# Mutations in a minibinder against a DUF1934 protein

The starting design was a helical minibinder of 94 residues, and how it sat on its target was uncertain: no reliable placement could be predicted. The target was a DUF1934 domain-containing protein from Bacillota, possibly a single domain of it.

Target sequence: MKNVIISIKGTQNFIQDPCDTVELVTDGKYTYADGRGELTYMESELTGMEGTKTSFIFTPNEVILSREGTLTSRMVFREGKKNTFLYDTPFGSATMGLDTHRITSSLGPKGGDMQIDYIVDFDHAMVGRNSFHINVKEQGGIN

Starting binder sequence: GKLTKKDGELIIYLFQKNLGELKREKGISNEVGDDFQVFFVMNFKRVMEEGVPLEKAKKIYEEAMKKKFPGPSTKEMIKAALKLMEELYEIFNQ

A model of the two together, with the target as the first chain:
């Protein structure tokens, strides 16, 4: 498990524009072996998820985004597949869809980059075209 | 009145247009922002389609989002969303 600096850039683009981009830079932990990786970090009060541990578990064709702690959630991205999730709200349940078009990755033992391109819909209406761009760099990797 | 699919898409667009920069400034992820949006649209549909009083819907939304996303970074998002809900209500009730 390595100490890393994580840069997460989230872009959301609508049919009607504008494009929203959100960037987070934080410390985290990283493991990589046999084409499988895990990236973990603690959310802060700035993201609204204080007390939550966020994990990305990735393989060549699948990324699982998990949150555990004060918030619990799980999103599954599978290249070329649409996954649907039931979303509980105080107003009833809604169906959210994650239609993953592409996962590209140069992530290896020393870090790298990963991008996930997907469409989000809500009760079959498109919310936006989204991407994650995740960069992982070893922290203090001089030795 | 009943909201059409086109009305729903307009509400989604206006939410993102009005709250998108604030989301970015507060470092709120797109996933968290999508939750705010989903809760907003579902709640507003109940106001317009089921006759839920606007002020009750605002209170329920505020309480739900505070519970799900405690912390100062989302507080301004909640305030902005409640203001937008009032504005949309006036637009769709004219």
């Amino acid at each position: 498990m390595k100490n890393v600096i994580i840069s997460i850039k989230g872009t959301q683009n609508f049919i009607q524009d504008p494009c929203d981009t959100v960037e987070l830079v934080t410390d985290g932990k990283y493991t990589y072996a046999d084409g499988r990786g895990e990236l973990t970090y603690m959310e802060s009060e700035l993201t609204g998820m204080e007390g939550t541990k966020t994990s990305f578990i990735f393989t060549p064709n699948e990324v699982i985004l998990s949150r555990e702690g004060t918030l619990t959630s799980r999103m599954v991205f599978r290249e070329g597949k649409k996954n649907t999730f039931l979303y509980d709200t105080p107003f009833g349940s809604a169906t959210m869809g994650l239609d993953t078009h592409r996962i590209t990755s140069s992530l290896g033992p020393k870090g790298g980059d990963m991008q996930i391109d997907y469409i989000v819909d809500f009760d079959h209406a498109m919310v936006g075209r989204n991407s994650f761009h995740i960069n992982v760099k070893e922290q203090g990797g001089i030795n | 009145g009943k909201l059409t699919k086109k009305d729903g898409e307009l509400i989604i667009y206006l939410f993102q247009k009005n709250l998108g920069e604030l989301k970015r400034e507060k470092g709120i992820s797109n996933e968290v922002g999508d939750d705010f949006q989903v809760f907003f649209v579902m709640n507003f549909k109940r106001v317009m389609e089921e006759g839920v009083p606007l002020e009750k819907a605002k209170k329920i939304y505020e309480e739900a989002m505070k519970k799900k996303f405690p912390g100062p970074s989302t507080k301004e998002m909640i305030k902005a969303a409640l203001k937008l809900m009032e504005e949309l209500y006036e637009i769709f009730n004219q």

All structures and binding effects here were computed, and would need experiments to confirm them. Each mutation was made in the binder, on the best design so far.

## Asp34Phe

The predicted effect of Asp34Phe on binding was neutral. The new ring on helix 2 lay against target Tyr87, Met96, Val120 and Val127. Such a hydrophobic patch suits phenylalanine, so the contacts did not explain the lack of gain. Asp34 stayed.

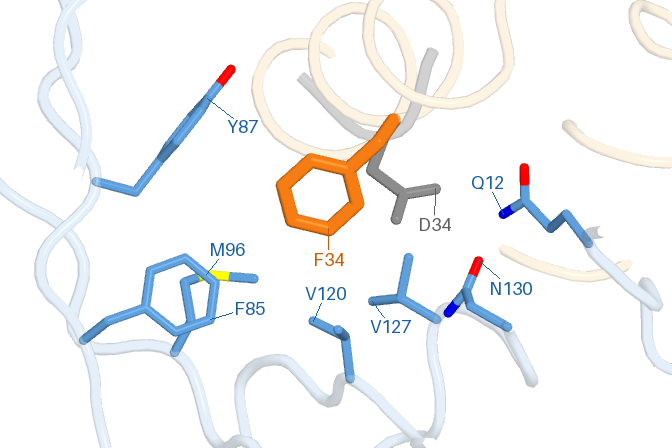
Asp34Phe, with the old side chain gray, the new one orange, and target residues including Tyr87, Met96 and Val127 blue. The close-ups each come from a single predicted structure, whose polar contacts are dashed; the text follows the consensus of the predictions, so the two can differ.

## Tyr13Phe

Modelled binding after Tyr13Phe was on par with that of the start. Removing this hydroxyl from helix 1 left the binder's placement unresolved, and the mutation was set aside.

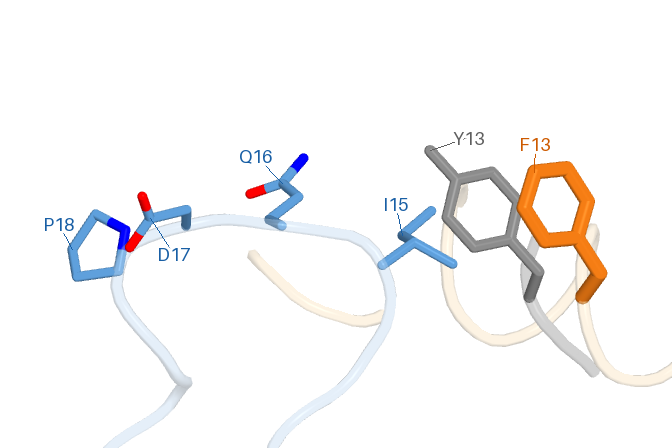
Tyr13Phe near target Ile15, Gln16, Asp17 and Pro18.

## Ser29Val

Ser29Val was tried, and binding dropped, according to the model. A small polar loop residue became branched and nonpolar, but neither version had a dependable placement to show why that hurt. Ser29 was retained.

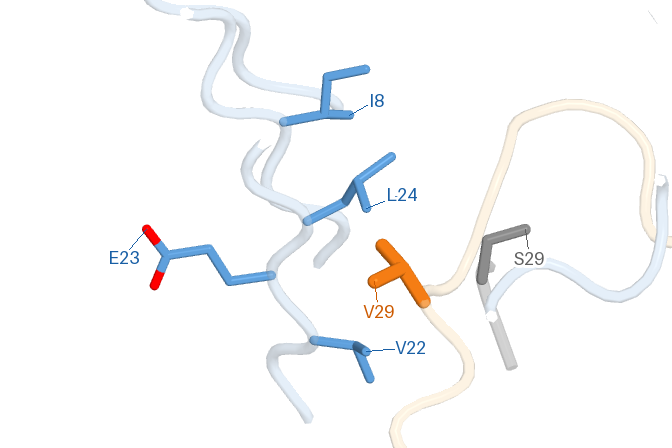
Ser29Val near target Val22, Glu23 and Leu24, with the old binder laid onto the new pose.

## Asp34Pro

In the Asp34Pro mutant, predicted recognition of the target was poorer than at the start. No contacts could be assigned reliably, but proline lacks a backbone amide hydrogen and may have disturbed helix 2. It was discarded.

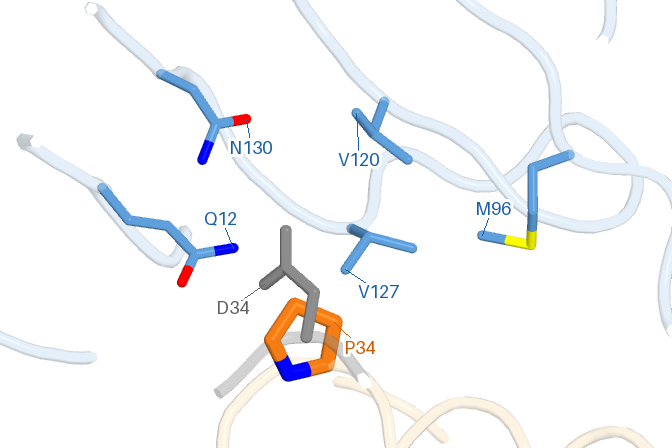
Asp34Pro near target Gln12, Met96 and Val127.

## Tyr13Gln

The computed effect of Tyr13Gln was neutral. Glutamine on helix 1 found no lasting partner on the target. As with phenylalanine, this suggested that side-chain identity here mattered little in the starting design. Tyr13 stayed.

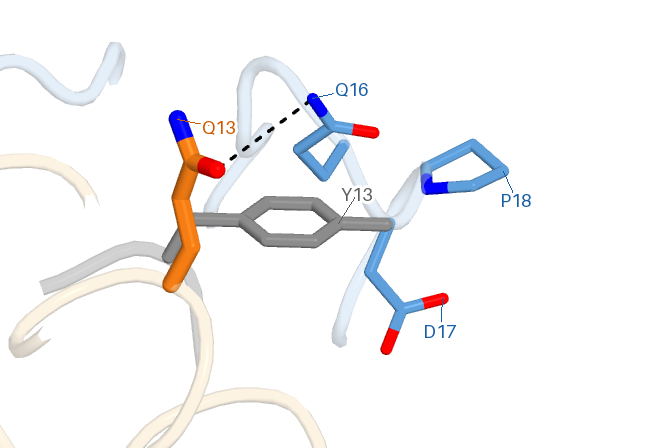
Tyr13Gln beside target Gln16, Asp17 and Pro18.

## Lys23Ser

Predicted binding after Lys23Ser matched that of the start. Helix 1 lost a long, positively charged side chain, and the binder's position remained uncertain. The mutation was not kept.

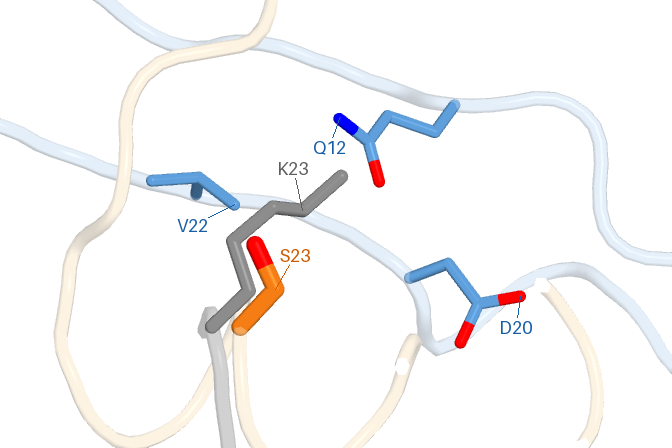
Lys23Ser near target Gln12, Asp20 and Val22.

## Ala64Asp

With Ala64Asp, modelled binding fell. Neither version was placed reliably, so contacts gave no explanation, although aspartate's charge and weaker helix preference may have suited helix 3 poorly. The start remained the best design so far.

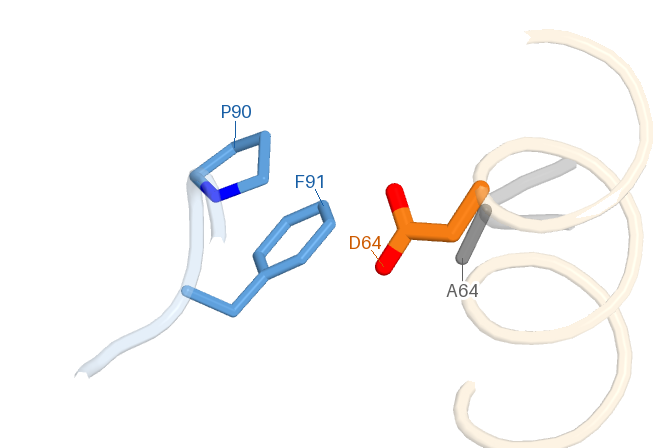
Ala64Asp near target Pro90 and Phe91.

## Ile60Glu

In the Ile60Glu mutant, predicted recognition improved over the start. The binder now had a defined placement, with Glu60 on helix 3 only grazing target Phe91. So little contact hardly explained the gain, which may have been indirect, through the arrangement of the binder's helices. Glu60 was carried forward.

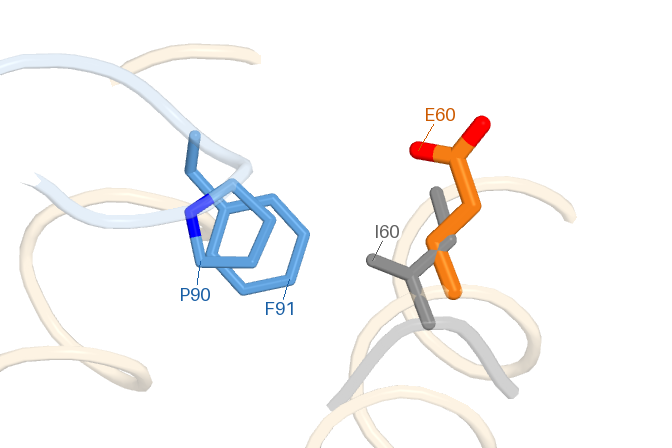
Ile60Glu near target Pro90 and Phe91.

## Asp34Phe

On this new background, the predicted effect of Asp34Phe was again neutral. Aspartate had hydrogen-bonded to target Gln12, whereas phenylalanine rested against target Met96, Val120 and Val127. Binder Asn30 also lost its hydrogen bond to the backbone of target Gly10. Added hydrophobic contact may have merely offset the lost polar bonds, and Asp34 stayed.

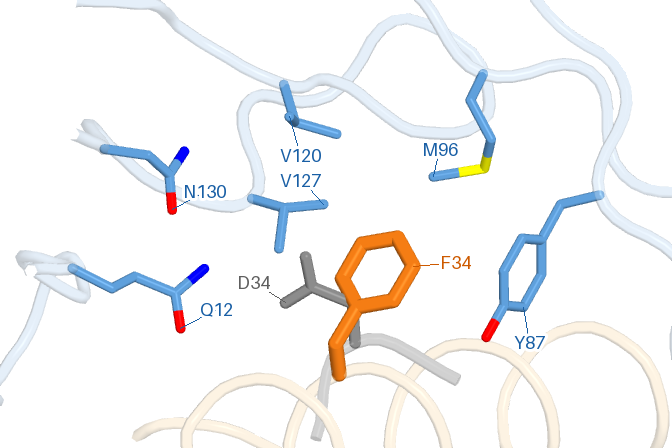
Asp34Phe among target Gln12, Met96, Val120 and Val127.

## Glu60Gln

Computed binding after Glu60Gln was level with that of the best design so far. Glutamine leaned on target Phe91, which glutamate had only brushed. Since the uncharged amide served equally well, the earlier gain probably did not require a negative charge. Glu60 was retained.

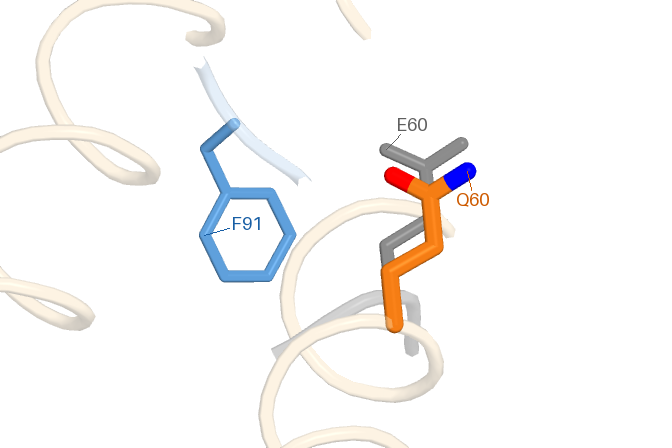
Glu60Gln beside target Phe91.

## Gly33Phe

Gly33Phe was tried, and predicted binding rose. Glycine on helix 2 had made no persistent contact, whereas the new ring met target Phe14. Binder Arg24 and Glu60 also settled against target Asp20 and Phe91, respectively. Binder Asn30 moved its hydrogen bond from the backbone of target Gly10 to that of Thr11, and binder Lys68 left target Leu71. Aromatic packing and a steadier helix plausibly both helped. Phe33 was kept.

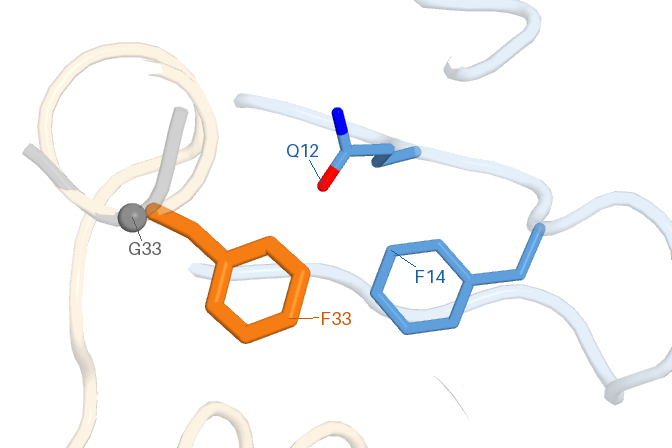
Gly33Phe beside target Gln12 and Phe14.

## Lys23Thr

In the Lys23Thr mutant, modelled recognition was poorer than in the best design so far. Lysine had lain against target Phe14 and formed a salt bridge with target Asp20, while the short, uncharged threonine did neither. Serine may have been harmless earlier because the starting design had no settled interface to lose. Lys23 stayed.

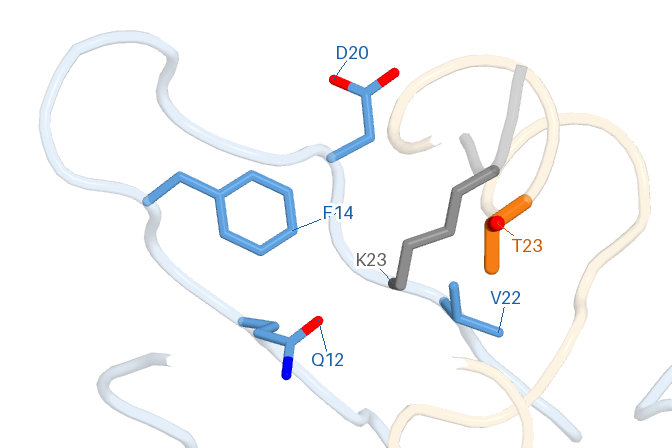
Lys23Thr near target Phe14 and Asp20.

## Phe39Ser

The predicted effect of Phe39Ser was favorable. Phenylalanine on helix 2 had touched target Tyr87, Thr89, Pro90 and Phe91, of which serine kept only Phe91. Binder Ser29, Val32 and Val38 also lost contacts with target Thr47, Met49 and Tyr87, respectively. On helix 1, however, binder Lys5 reached target His124, and binder Glu9 and Ile12 reached target Ala125.

The bulky ring may have propped helix 1 away from the target, a reminder that a well-connected side chain need not help the whole interface. Ser39 was carried forward.

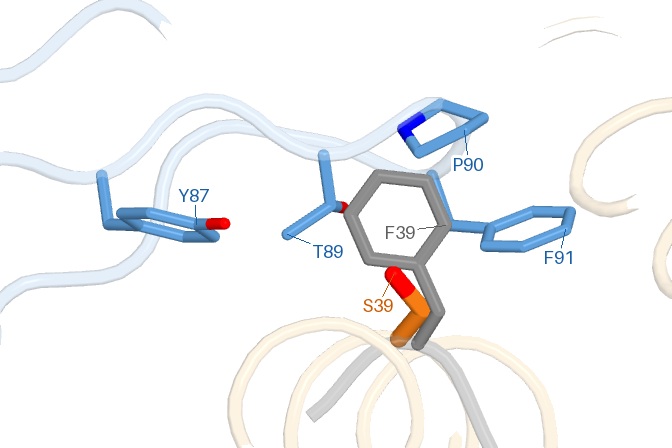
Phe39Ser beside target Tyr87, Thr89, Pro90 and Phe91.

## Arg24Lys

Modelled binding after Arg24Lys was on par with that of the best design so far. Arginine on helix 1 had touched target Asp20 and formed a salt bridge with target Asp17; lysine kept only the Asp20 contact. Binder Lys23 gained contact with target Gln12, while binder Asn30 lost its bond to target Gly10. The salt bridge seemed dispensable, but Arg24 stayed.

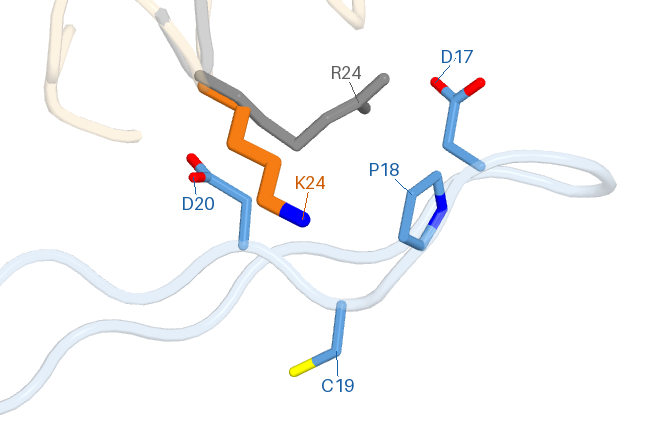
Arg24Lys near target Asp17 and Asp20.

## Asp34Leu

With Asp34Leu, computed binding held steady. Leucine preserved the contact with target Val127 but gave up the hydrogen bond to target Gln12, and binder Asn30 lost its bond to target Gly10. Binder Ile12 and Val38 gained contact with target Val127 and Thr89, respectively. As with phenylalanine, the trade appeared even, and Asp34 was retained.

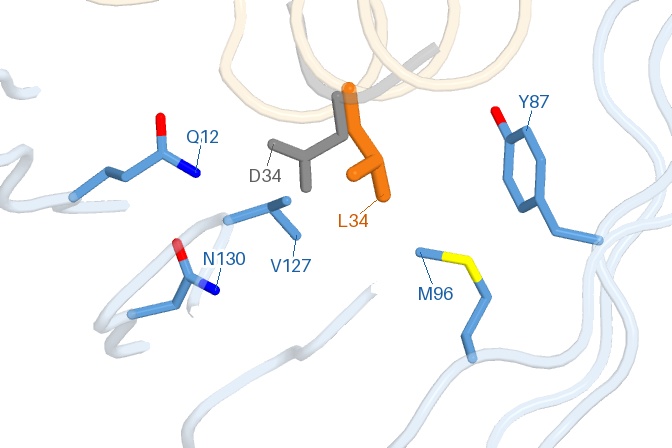
Asp34Leu among target Gln12, Met96 and Val127.

## Gly8Ile

In the Gly8Ile mutant, predicted recognition improved over the best design so far. Glycine on helix 1 had scarcely reached target Ala125, whereas isoleucine sat against it. Binder Ile12 shifted from target Ala125 to Val127, and binder Gln16 moved its hydrogen bond from the backbone of target Met126 to that of Ile15. Binder Val38 regained target Tyr87, while binder Asp34 left target Val127. The larger nonpolar side chain probably filled a gap, and it was kept.

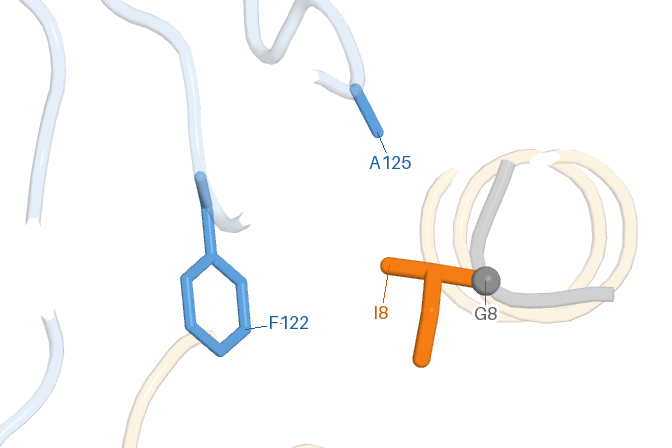
Gly8Ile beside target Phe122 and Ala125.

## Glu9Lys

The computed effect of Glu9Lys was neutral. Both side chains rested on target Ala125, although neighboring helix 1 contacts largely reverted to their arrangement before Gly8Ile. Tolerance of the reversed charge suggested that the contact relied on the side chain's hydrocarbon stem. Glu9 stayed.

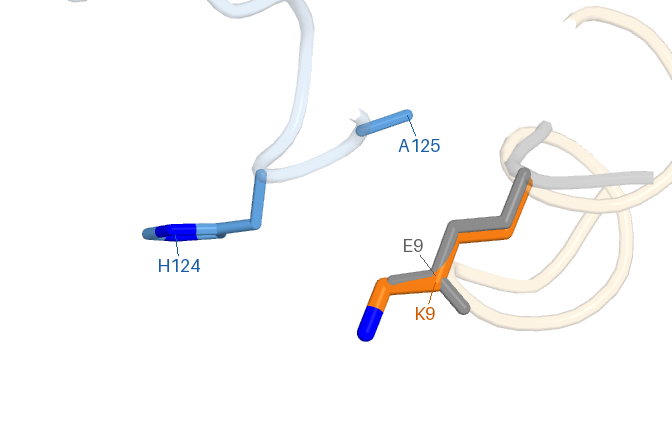
Glu9Lys near target His124 and Ala125.

## Val41Ile

Predicted binding after Val41Ile was better than that of the best design so far. Both residues met target Phe122 from helix 2, but isoleucine's extra carbon may have made a snugger fit. Binder Lys45 now also touched that ring, while binder Ile12 and Asn30 gained contact with target Ala125 and Val22, respectively. Ile41 was kept.

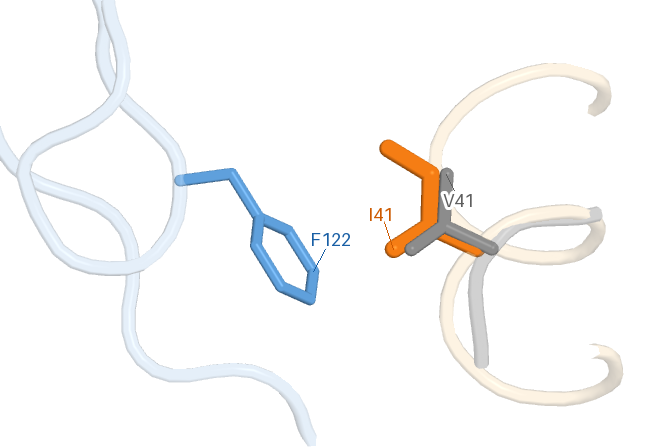
Val41Ile beside target Phe122.

## Gln94Asn

Gln94Asn was tried, and modelled binding was unchanged. Neither amide at the binder's C-terminus made sustained contact with the target, which probably explained the indifference. Gln94 stayed.

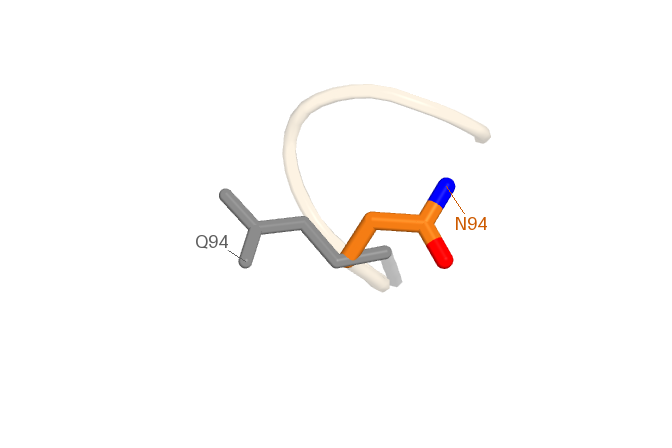
Gln94Asn, with no target residue close enough to be drawn.

## The best design and what the target favored

The best design overall was Gly8Ile/Gly33Phe/Phe39Ser/Val41Ile/Ile60Glu. Its predicted binding was far better than that of the start, and its interface was modelled with confidence.

Final binder sequence: GKLTKKDIELIIYLFQKNLGELKREKGISNEVFDDFQVSFIMNFKRVMEEGVPLEKAKKEYEEAMKKKFPGPSTKEMIKAALKLMEELYEIFNQ

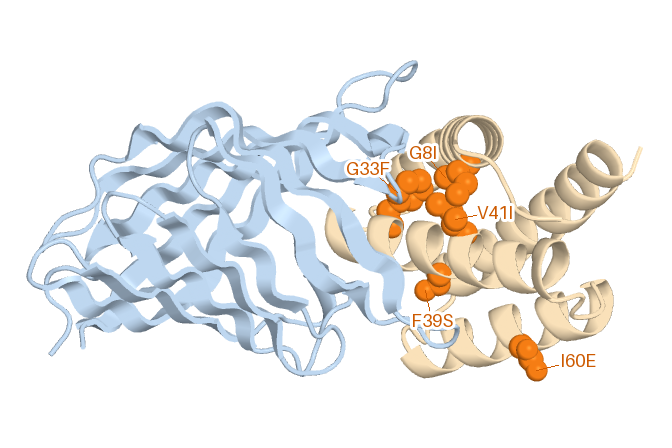
The whole final complex, with the target pale blue, the binder pale orange, and side chains that differ from the start as orange spheres.

The predictions favored nonpolar side chains fitted to the target's hydrophobic surfaces: an aromatic ring at binder position 33 against target Phe14, and isoleucines at binder positions 8 and 41 around target Phe122 and Ala125. Binder Ile12, Val38 and Met42 extended this packing, although they were never varied.

Among polar contacts, the predictions favored lysine at binder position 23, paired with target Asp20. They also preferred serine to valine at position 29, where the final design hydrogen-bonded to the backbone of target Thr47. Binder Glu31 formed a salt bridge with target Arg67, and binder Asp35 a hydrogen bond with target Tyr87, both untested by mutation.

Near target Phe91, more hydrophobicity was not preferred: the predictions favored a small serine at binder position 39 and a polar glutamate or glutamine at 60. Binder positions 9, 13, 24 and 94 tolerated the substitutions tried, and 34 accepted aspartate, leucine or phenylalanine. The choices to avoid, by prediction, were proline at 34 in helix 2, aspartate at 64 near target Pro90, a bulky ring at 39, and shortening Lys23 once its salt bridge had formed.